# How a three-helix minibinder meets a bacterial acyl-CoA thioesterase

What does the binder have to cover? Its target is a bacterial acyl-CoA thioesterase, and the patch in question is mixed. One side is a helix that begins with two glycines and carries greasy side chains. The middle is strand surface, mostly small and nonpolar, with exposed backbone. The far side has a loop and a helix rich in positive charge.

The target's sequence is: MIKVSDSYTEMTELVLPNDTNSLGNLLGGKLMFWIDICAAISAMRVTKIVCVTAGVDDLIFLAPIRLGDAVKLKAIVNRTFNSSLEVGVDVYAENMSTGEIRHSNSAYLTFVCVDKQGKPIPVPEVSPISPDEKRKFDGALHRREERLRKKEILQRQSS

The 76-residue binder starts as: EKKSKFEETYEKLKKASEKFVEEMKKGGNPLEEFMEFRKLFRDFLRNGNGENDEEFKKVMKLYLEVADLFLIYVLR

Folding the sequences together gives this model.
Amino acid sequence: MIKVSDSYTEMTELVLPNDTNSLGNLLGGKLMFWIDICAAISAMRVTKIVCVTAGVDDLIFLAPIRLGDAVKLKAIVNRTFNSSLEVGVDVYAENMSTGEIRHSNSAYLTFVCVDKQGKPIPVPEVSPISPDEKRKFDGALHRREERLRKKEILQRQSS
Amino acid sequence: EKKSKFEETYEKLKKASEKFVEEMKKGGNPLEEFMEFRKLFRDFLRNGNGENDEEFKKVMKLYLEVADLFLIYVLR
Repeated sequence: MIKVSDSYTEMTELVLPNDTNSLGNLLGGKLMFWIDICAAISAMRVTKIVCVTAGVDDLIFLAPIRLGDAVKLKAIVNRTFNSSLEVGVDVYAENMSTGEIRHSNSAYLTFVCVDKQGKPIPVPEVSPISPDEKRKFDGALHRREERLRKKEILQRQSS
Repeated sequence: EKKSKFEETYEKLKKASEKFVEEMKKGGNPLEEFMEFRKLFRDFLRNGNGENDEEFKKVMKLYLEVADLFLIYVLR
């Protein structure tokens, strides 16, 4: 039995001048790069194979991240499906001068696992234990259903 | 006169996305085209070349459009 908690992954990065725009705010692309890495590692802890990011939902920028902040990323697999899985990522910024910590971002990433021919590879099931994990587990199904409904609409519009 | 670093990178991303879409339309296996597109996307994110918030949003929008199509391929 693989528990969702077995996928927990944490990364810490220091925001350096090359990571920021001229106003001293962390570039969105750099943050997204860190999010993708953290989420991929979390996914690999469940799948034991490299999977690719095939979707990002609800990427929300709650507060700017500044030069000199310490950025902590926390990722966990919310739910697996036959050949895909959802990873939730939360991002926190610590002001190193004051110690203040802010929840700066969240996102849900969809990963798919494919063989060399691009065919789906089955992924193992995960078990949520805590009430919070169960809520995220149920939410992941809803988000997947929304993604598939959106896909059907786009296919009909392109025909 | 000279294209910006962002414009050059975005053109490469667009060309890779078009190759991916073309392979999808032919009913072929688009995995190589998606992986090349993904590599260029990740290079953009890592290097931050010419990036500002508007450039990031433009690249992210393109990535998500291509990723939605790839998800359709994988889940078909």

How does the starting design sit there? Two of its helices do the work. Helix 2 runs from the target's Val114–Gly118 loop, past Val52, to Gly29, Met32 and Phe33. Helix 3 crosses the strands at Thr53, Ala54, Val56 and Val112, and reaches Lys151. Structures and binding changes alike are computed here; no measurement has confirmed the direction of any change.

Each variant below is compared with the running best, which at first is the starting design.

## Arg46→Lys, Glu51→Val and Ile72→Asn

After Arg46→Lys, Glu51→Val and Ile72→Asn, how well does this binder bind?

Probably much less well than before, so the running best stays as it is. Arg46, on helix 2, makes a backbone hydrogen bond to the target's Lys30 and lies against Phe33; Lys46 keeps only the Phe33 contact. On helix 3, Ile72 rests on the target's Lys151, while Asn72 hardly meets it. Residue 51, in a loop, grazes Leu27 either way. Asparagine is smaller and more polar than isoleucine, which may explain the weaker contact at 72, but the three mutations cannot be separated.

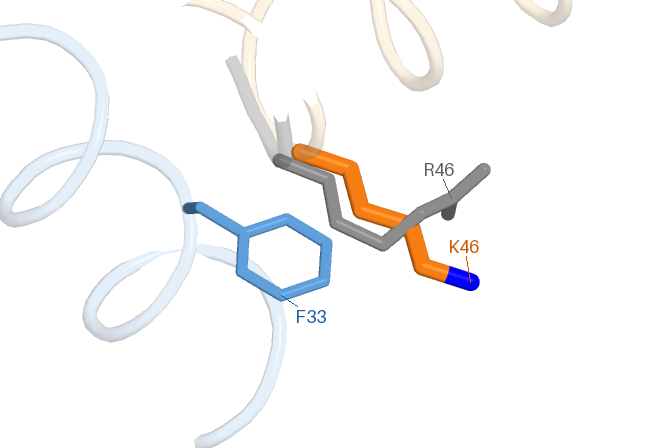
Close-up of the binder mutation Arg46→Lys near the target's Phe33, with the old side chain gray, the new one orange and the target residue blue. Here and below, any dashes link polar atoms that lie close in one sampled model; only those that persist from model to model count as bonds in the text.

## Phe34→Tyr and Arg46→Lys

If Phe34→Tyr and Arg46→Lys were made, would you call the result a stronger or weaker binder?

Stronger, by prediction, and both mutations are carried forward. Phe34 sits mid-helix 2 against the target's Val52. Tyr34 keeps that contact and adds a hydrogen bond to the backbone of Thr53. Lys46 this time holds both the backbone bond to Lys30 and the contact with Phe33. Elsewhere, the binder's Asp68 gains a salt bridge with the target's Arg147. A likely reason is that tyrosine stays aromatic while offering a polar group to exposed backbone, though the gain belongs to the pair.

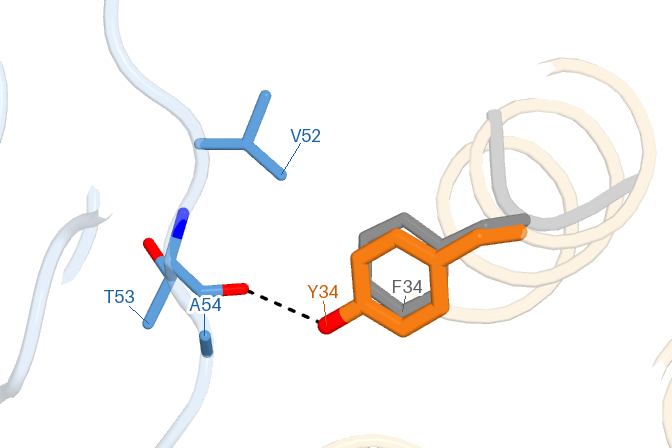
Close-up of the binder mutation Phe34→Tyr near the target's Val52, Thr53 and Ala54.

## Asn49→Lys

Does Asn49→Lys compromise binding relative to the running best?

No, the prediction is that it matches it, and the running best is unchanged. Asn49 lies in the loop between helices 2 and 3 and has no lasting contact with the target. Lys49 does little more, just brushing the target's Asn18. The salt bridge between the binder's Asp68 and Arg147 also disappears in this model. Asn18 is uncharged, so the new lysine probably finds no strong partner there.

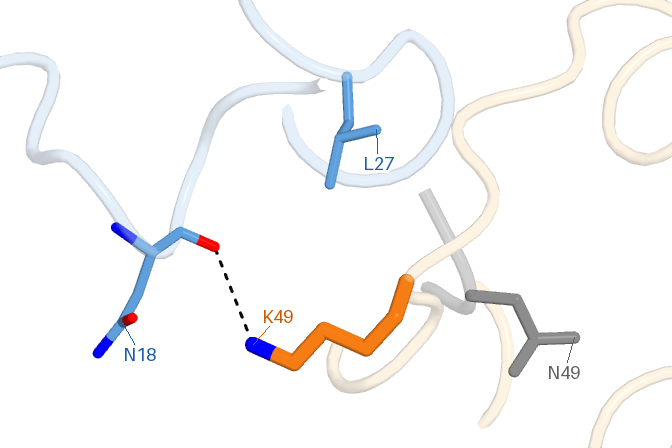
Close-up of the binder mutation Asn49→Lys near the target's Asn18 and Leu27.

## Tyr63→Phe

If the binder carried Tyr63→Phe, would its binding to the target get stronger?

Yes, it is predicted to get stronger, and Phe63 joins the running best. Residue 63 is on helix 3, facing the strand. In the running best, Tyr63 makes only slight contact with the target's Thr53, Ala54 and Val56; Phe63 settles firmly against Thr53. The two side chains differ by a single hydroxyl, so this spot probably favors an aromatic ring without that polar group. As the only mutation, it can take the credit.

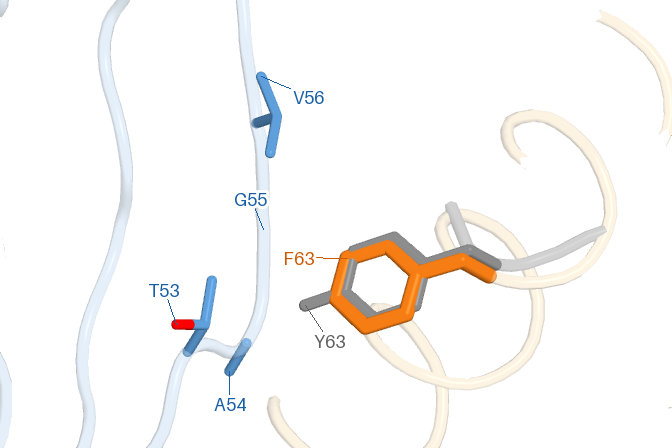
Close-up of the binder mutation Tyr63→Phe near the target's Thr53, Ala54, Gly55 and Val56.

## Leu45→Ala and Asn49→Lys

True or false: with Leu45→Ala and Asn49→Lys, the binder no longer binds the target as well as the running best?

True, it is predicted to bind less well, and neither mutation is kept. Leu45, near the end of helix 2, touches the target's Gly29, Met32 and Phe33. Ala45 loses Met32, though it gains a backbone-to-backbone hydrogen bond with Lys30. Residue 49 has no lasting contact before or after. New contacts from the binder's Phe70 to Val52 and Tyr73 to Gly118 don't make up the difference. Alanine's small size probably leaves the greasy surface less well covered; Asn49→Lys alone was close to neutral.

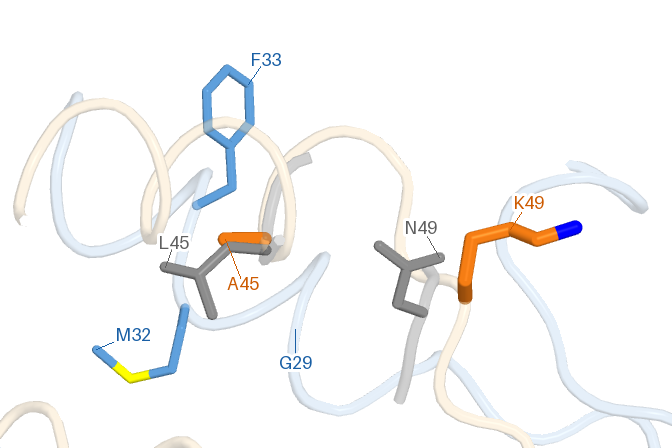
Close-up of the binder mutations Leu45→Ala and Asn49→Lys near the target's Gly29, Met32 and Phe33.

## Tyr34→His and Phe70→Val

After Tyr34→His and Phe70→Val, how well does this binder bind?

Probably far less well than before, so Tyr34 and Phe70 remain. Tyr34 bonds to the backbone of the target's Thr53, and Phe70, on helix 3, covers Val112. For the replacements, the model cannot place either side chain reliably, so there are no new contacts to interpret. Both mutations remove a large aromatic group suited to this surface, which may be the cause, but their separate shares are unknown.

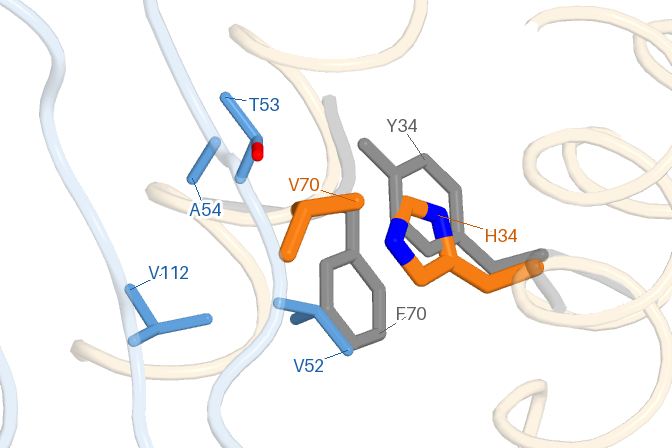
Close-up of the binder mutations Tyr34→His and Phe70→Val near the target's Val52, Thr53, Ala54 and Val112.

## Leu64→Arg

If Leu64→Arg were made, would you call the result a stronger or weaker binder?

Neither; the prediction is comparable to before, and Leu64 stays. On helix 3, Leu64 leans on the target's Val56. Arg64 gives that up for hydrogen bonds to the backbone of Val56 and Asp57 and a salt bridge with Asp58. Arginine's positive charge suits the acidic Asp58, and that gain probably offsets the lost nonpolar contact.

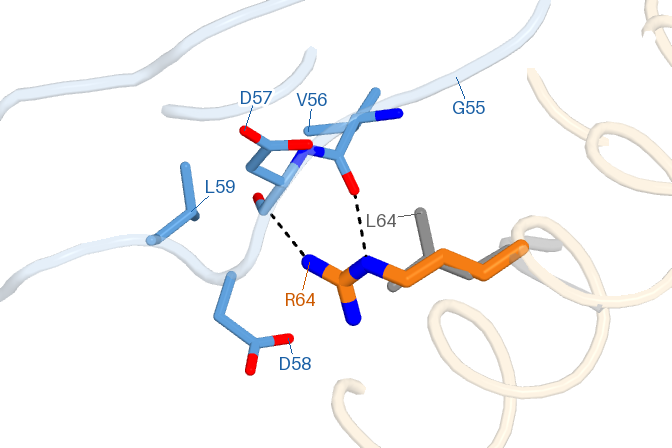
Close-up of the binder mutation Leu64→Arg near the target's Gly55, Val56, Asp57, Asp58 and Leu59.

## Leu71→Val

Does Leu71→Val compromise binding relative to the running best?

Yes, it is predicted to compromise it, and the mutation is dropped. Leu71, on helix 3, covers the target's Ala54 and Thr110. Val71 still touches Ala54 and picks up Lys151, but loses Thr110. Valine is shorter than leucine, so it probably fills this part of the strand surface less well.

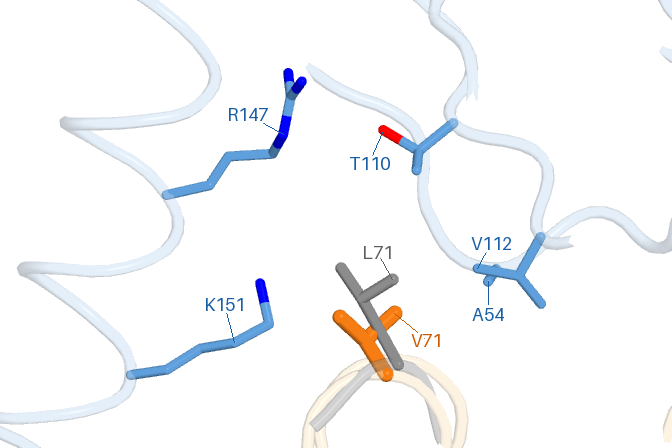
Close-up of the binder mutation Leu71→Val near the target's Ala54, Thr110, Val112, Arg147 and Lys151.

## Lys46→Glu

If the binder carried Lys46→Glu, would its binding to the target get stronger?

No, binding is expected to stay about the same, and Lys46 is retained. The charge at this helix 2 position flips, yet the contacts do not change: residue 46 still makes its backbone hydrogen bond to the target's Lys30 and still lies along Phe33. The sign of the charge therefore seems to matter little here.

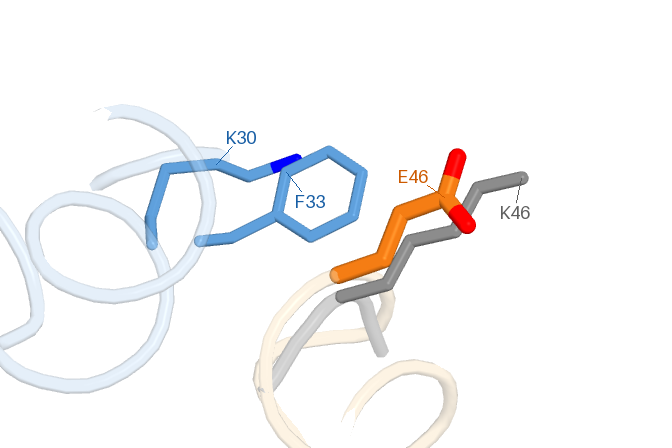
Close-up of the binder mutation Lys46→Glu near the target's Lys30 and Phe33.

## Leu45→Ala and Asp68→Leu

True or false: with Leu45→Ala and Asp68→Leu, the binder no longer binds the target as well as the running best?

False; it is predicted to bind just as well, though not better, so the running best stands. Ala45 again loses the target's Met32. On helix 3, Asp68 pairs with Arg147 and Lys151; Leu68 exchanges those charges for contact with Lys150 and Leu154. The binder's Phe41 gains Met32 while its Phe56 loses it, and Glu51 now bonds to the backbone of Gly29. Leucine's nonpolar contact with Leu154 may offset some of the loss, but the pair cannot be untangled.

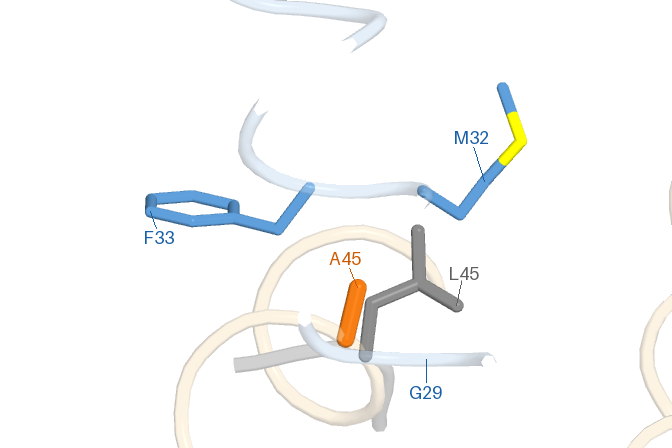
Close-up of the binder mutation Leu45→Ala near the target's Gly29, Met32 and Phe33.

## Leu45→Trp, Glu51→Val and Leu64→Arg

After Leu45→Trp, Glu51→Val and Leu64→Arg, how well does this binder bind?

Probably much less well than before, and none of the three is carried forward. Trp45 keeps the target's Gly29 but loses Met32 and Phe33. Val51 makes only faint contact with Leu27. Arg64 again reaches Asp58, and as a lone mutation it was about neutral, so suspicion falls on the other two. Tryptophan may simply be too bulky for residue 45's place. Lys46 also loses its backbone bond to Lys30.

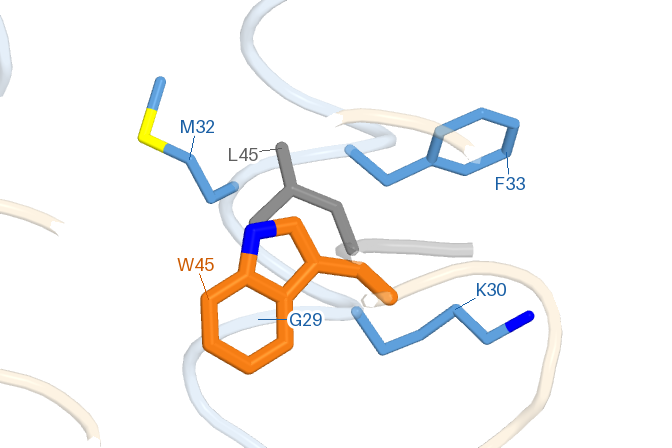
Close-up of the binder mutation Leu45→Trp near the target's Gly29, Lys30, Met32 and Phe33.

## Arg38→Gln and Leu64→Ile

If Arg38→Gln and Leu64→Ile were made, would you call the result a stronger or weaker binder?

Neither; it is predicted to be on a par with the running best, which is kept. Arg38, on helix 2, lies over the target's Val52, whereas Gln38 hydrogen-bonds to the backbone of Thr53. Ile64 has only a light touch on Val56, but the binder's Phe63 now covers that residue. Losses and gains appear to balance, perhaps because glutamine, though uncharged, is still polar enough to bond with backbone.

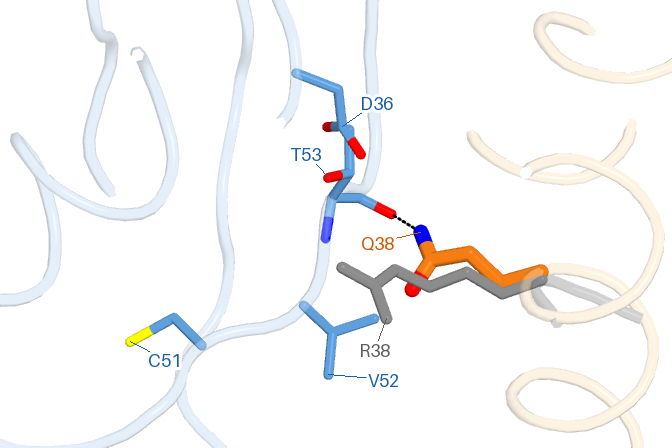
Close-up of the binder mutation Arg38→Gln near the target's Asp36, Cys51, Val52 and Thr53.

## Lys46→Val

Does Lys46→Val compromise binding relative to the running best?

Yes, by prediction it does, and Lys46 stays. Val46 still lies against the target's Phe33, but the backbone hydrogen bond to Lys30 is gone. Glutamate kept that bond at no predicted cost, so a long, polar side chain probably suits this helix end better than a short, nonpolar one.

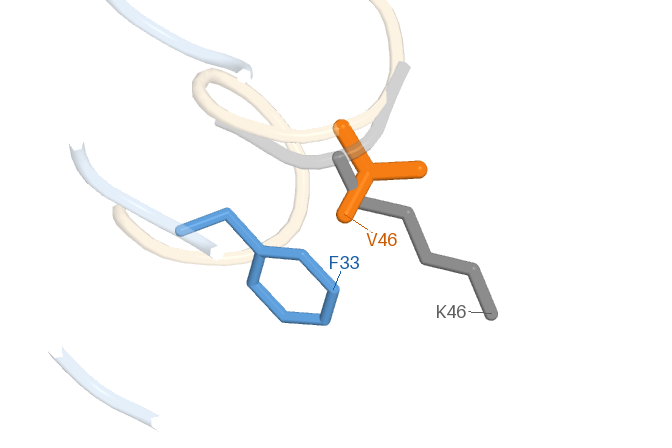
Close-up of the binder mutation Lys46→Val near the target's Phe33.

## Asn49→Lys, Gly50→Asp and Leu71→Phe

If the binder carried Asn49→Lys, Gly50→Asp and Leu71→Phe, would its binding to the target get stronger?

Yes, it is predicted to get stronger, and all three mutations enter the running best. Lys49 still has no lasting contact. Gly50, in the same loop, barely meets the target's Leu27, while Asp50 hydrogen-bonds to the backbone of Gly28 and Gly29. Phe71 keeps Ala54 and Thr110 and adds Val112, Arg147 and Leu148. The larger aromatic ring probably covers more of the surface, but Asp50 may contribute too, and nothing here separates them.

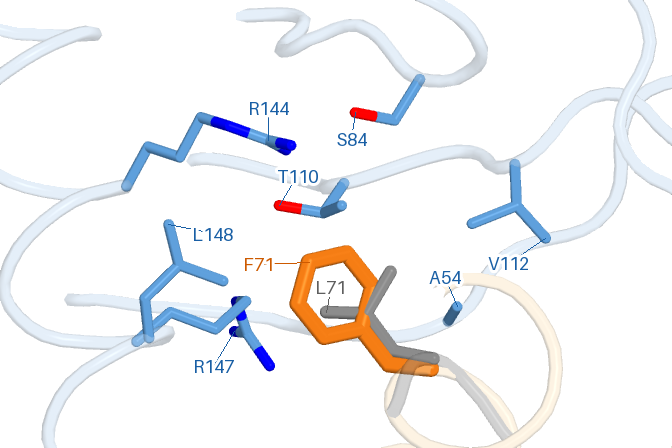
Close-up of the binder mutation Leu71→Phe near the target's Ala54, Ser84, Thr110, Val112, Arg144, Arg147 and Leu148.

## Leu31→Tyr

True or false: with Leu31→Tyr, the binder no longer binds the target as well as the running best?

False; it is predicted to bind just as well, with no gain, so Leu31 remains. At the start of helix 2, Leu31 rests on the target's Lys116, Gln117 and Gly118. Tyr31 keeps all three and adds Val114. Both side chains are large enough to cover this loop, and the extra contact brings no predicted benefit.

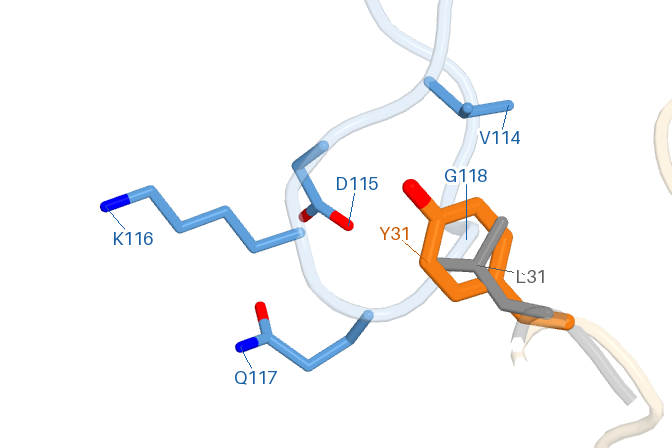
Close-up of the binder mutation Leu31→Tyr near the target's Val114, Asp115, Lys116, Gln117 and Gly118.

## Lys19→Glu and Leu75→Glu

After Lys19→Glu and Leu75→Glu, how well does this binder bind?

Probably about as well as before, and the running best is unchanged. Residue 19, on helix 1, has no lasting contact in either form. Leu75, near the end of helix 3, makes a backbone hydrogen bond to the target's Lys151. Glu75 instead bonds to Ser83 and forms a salt bridge with Arg144, its negative charge matching the arginine. Against that, the binder's Phe71 loses Ala54 and its Val74 loses Pro120, which may cancel the gain.

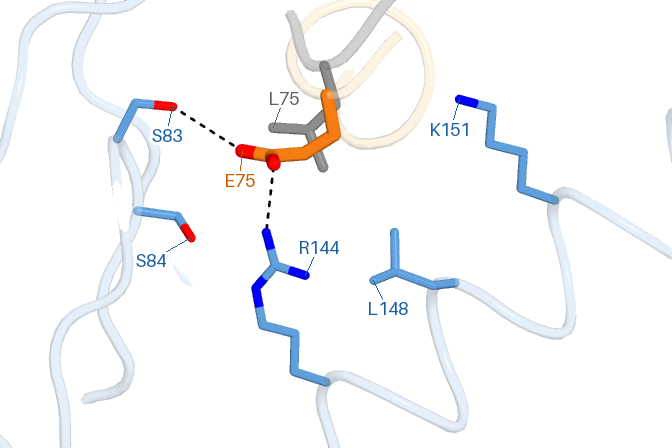
Close-up of the binder mutation Leu75→Glu near the target's Ser83, Ser84, Arg144, Leu148 and Lys151.

## Lys46→Val and Val74→Arg

If Lys46→Val and Val74→Arg were made, would you call the result a stronger or weaker binder?

Weaker, and by a wide margin in the prediction, so neither is kept. Val74, on helix 3, nestles among the target's Val112, Val114 and Pro120. The model gives no reliable placement for Val46 or Arg74. Lys46→Val was already unfavorable alone, but the drop is larger here. A big, charged arginine probably suits that nonpolar pocket badly, though it was never tried by itself.

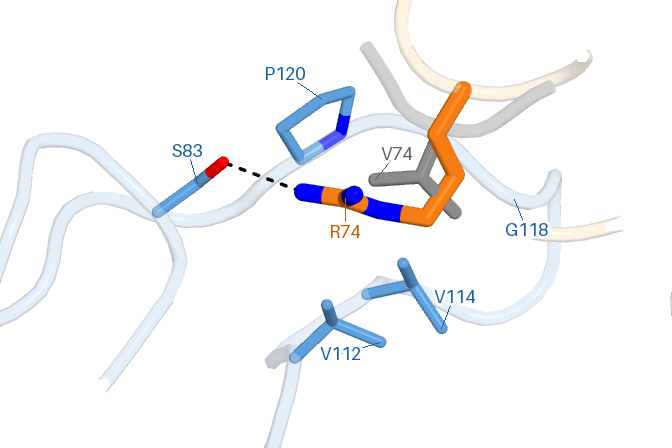
Close-up of the binder mutation Val74→Arg near the target's Ser83, Val112, Val114, Gly118 and Pro120.

## The overall best

Which design comes out on top? It is the one carrying Phe34→Tyr, Arg46→Lys, Asn49→Lys, Gly50→Asp, Tyr63→Phe and Leu71→Phe, predicted to bind far better than the starting design.

Its full sequence is: EKKSKFEETYEKLKKASEKFVEEMKKGGNPLEEYMEFRKLFRDFLKNGKDENDEEFKKVMKLFLEVADLFFIYVLR

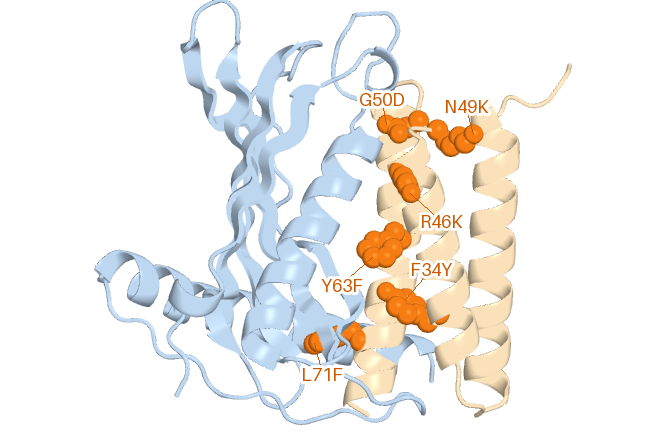
The whole final complex, with the target pale blue, the binder pale orange and the side chains that differ from the start shown as orange spheres.

## What this target wants from a binder

Which positions carry the interface? The predictions favor a greasy helix 3 over the strands. Phe63 is the clearest case, preferred to tyrosine in a direct swap. At 71, valine does worse than leucine, and phenylalanine appears in a better variant, though with two companions. Phe70 and Val74 look worth keeping nonpolar, since both variants that changed them fell sharply, each alongside another mutation.

Where does polarity help? Mostly where backbone is exposed. Tyr34 reaches Thr53 and Asp50 reaches the paired glycines, both in variants predicted to improve, though neither was isolated. Position 46 accepts lysine or glutamate, but not valine. Position 45 seems to want a mid-sized nonpolar side chain: tryptophan came with a steep loss, and alanine with either a loss or no change, always in company.

Where is there freedom? Leu64 and Leu31 tolerate the replacements tried, and Asn49→Lys alone changes little. Charges can pay their way at the edges, near Asp58 or Arg144, without a predicted gain.

What should be avoided? The predictions speak against shrinking the side chain at 71 and against a short nonpolar one at 46. They also advise caution about placing charge among Val112, Val114 and Pro120.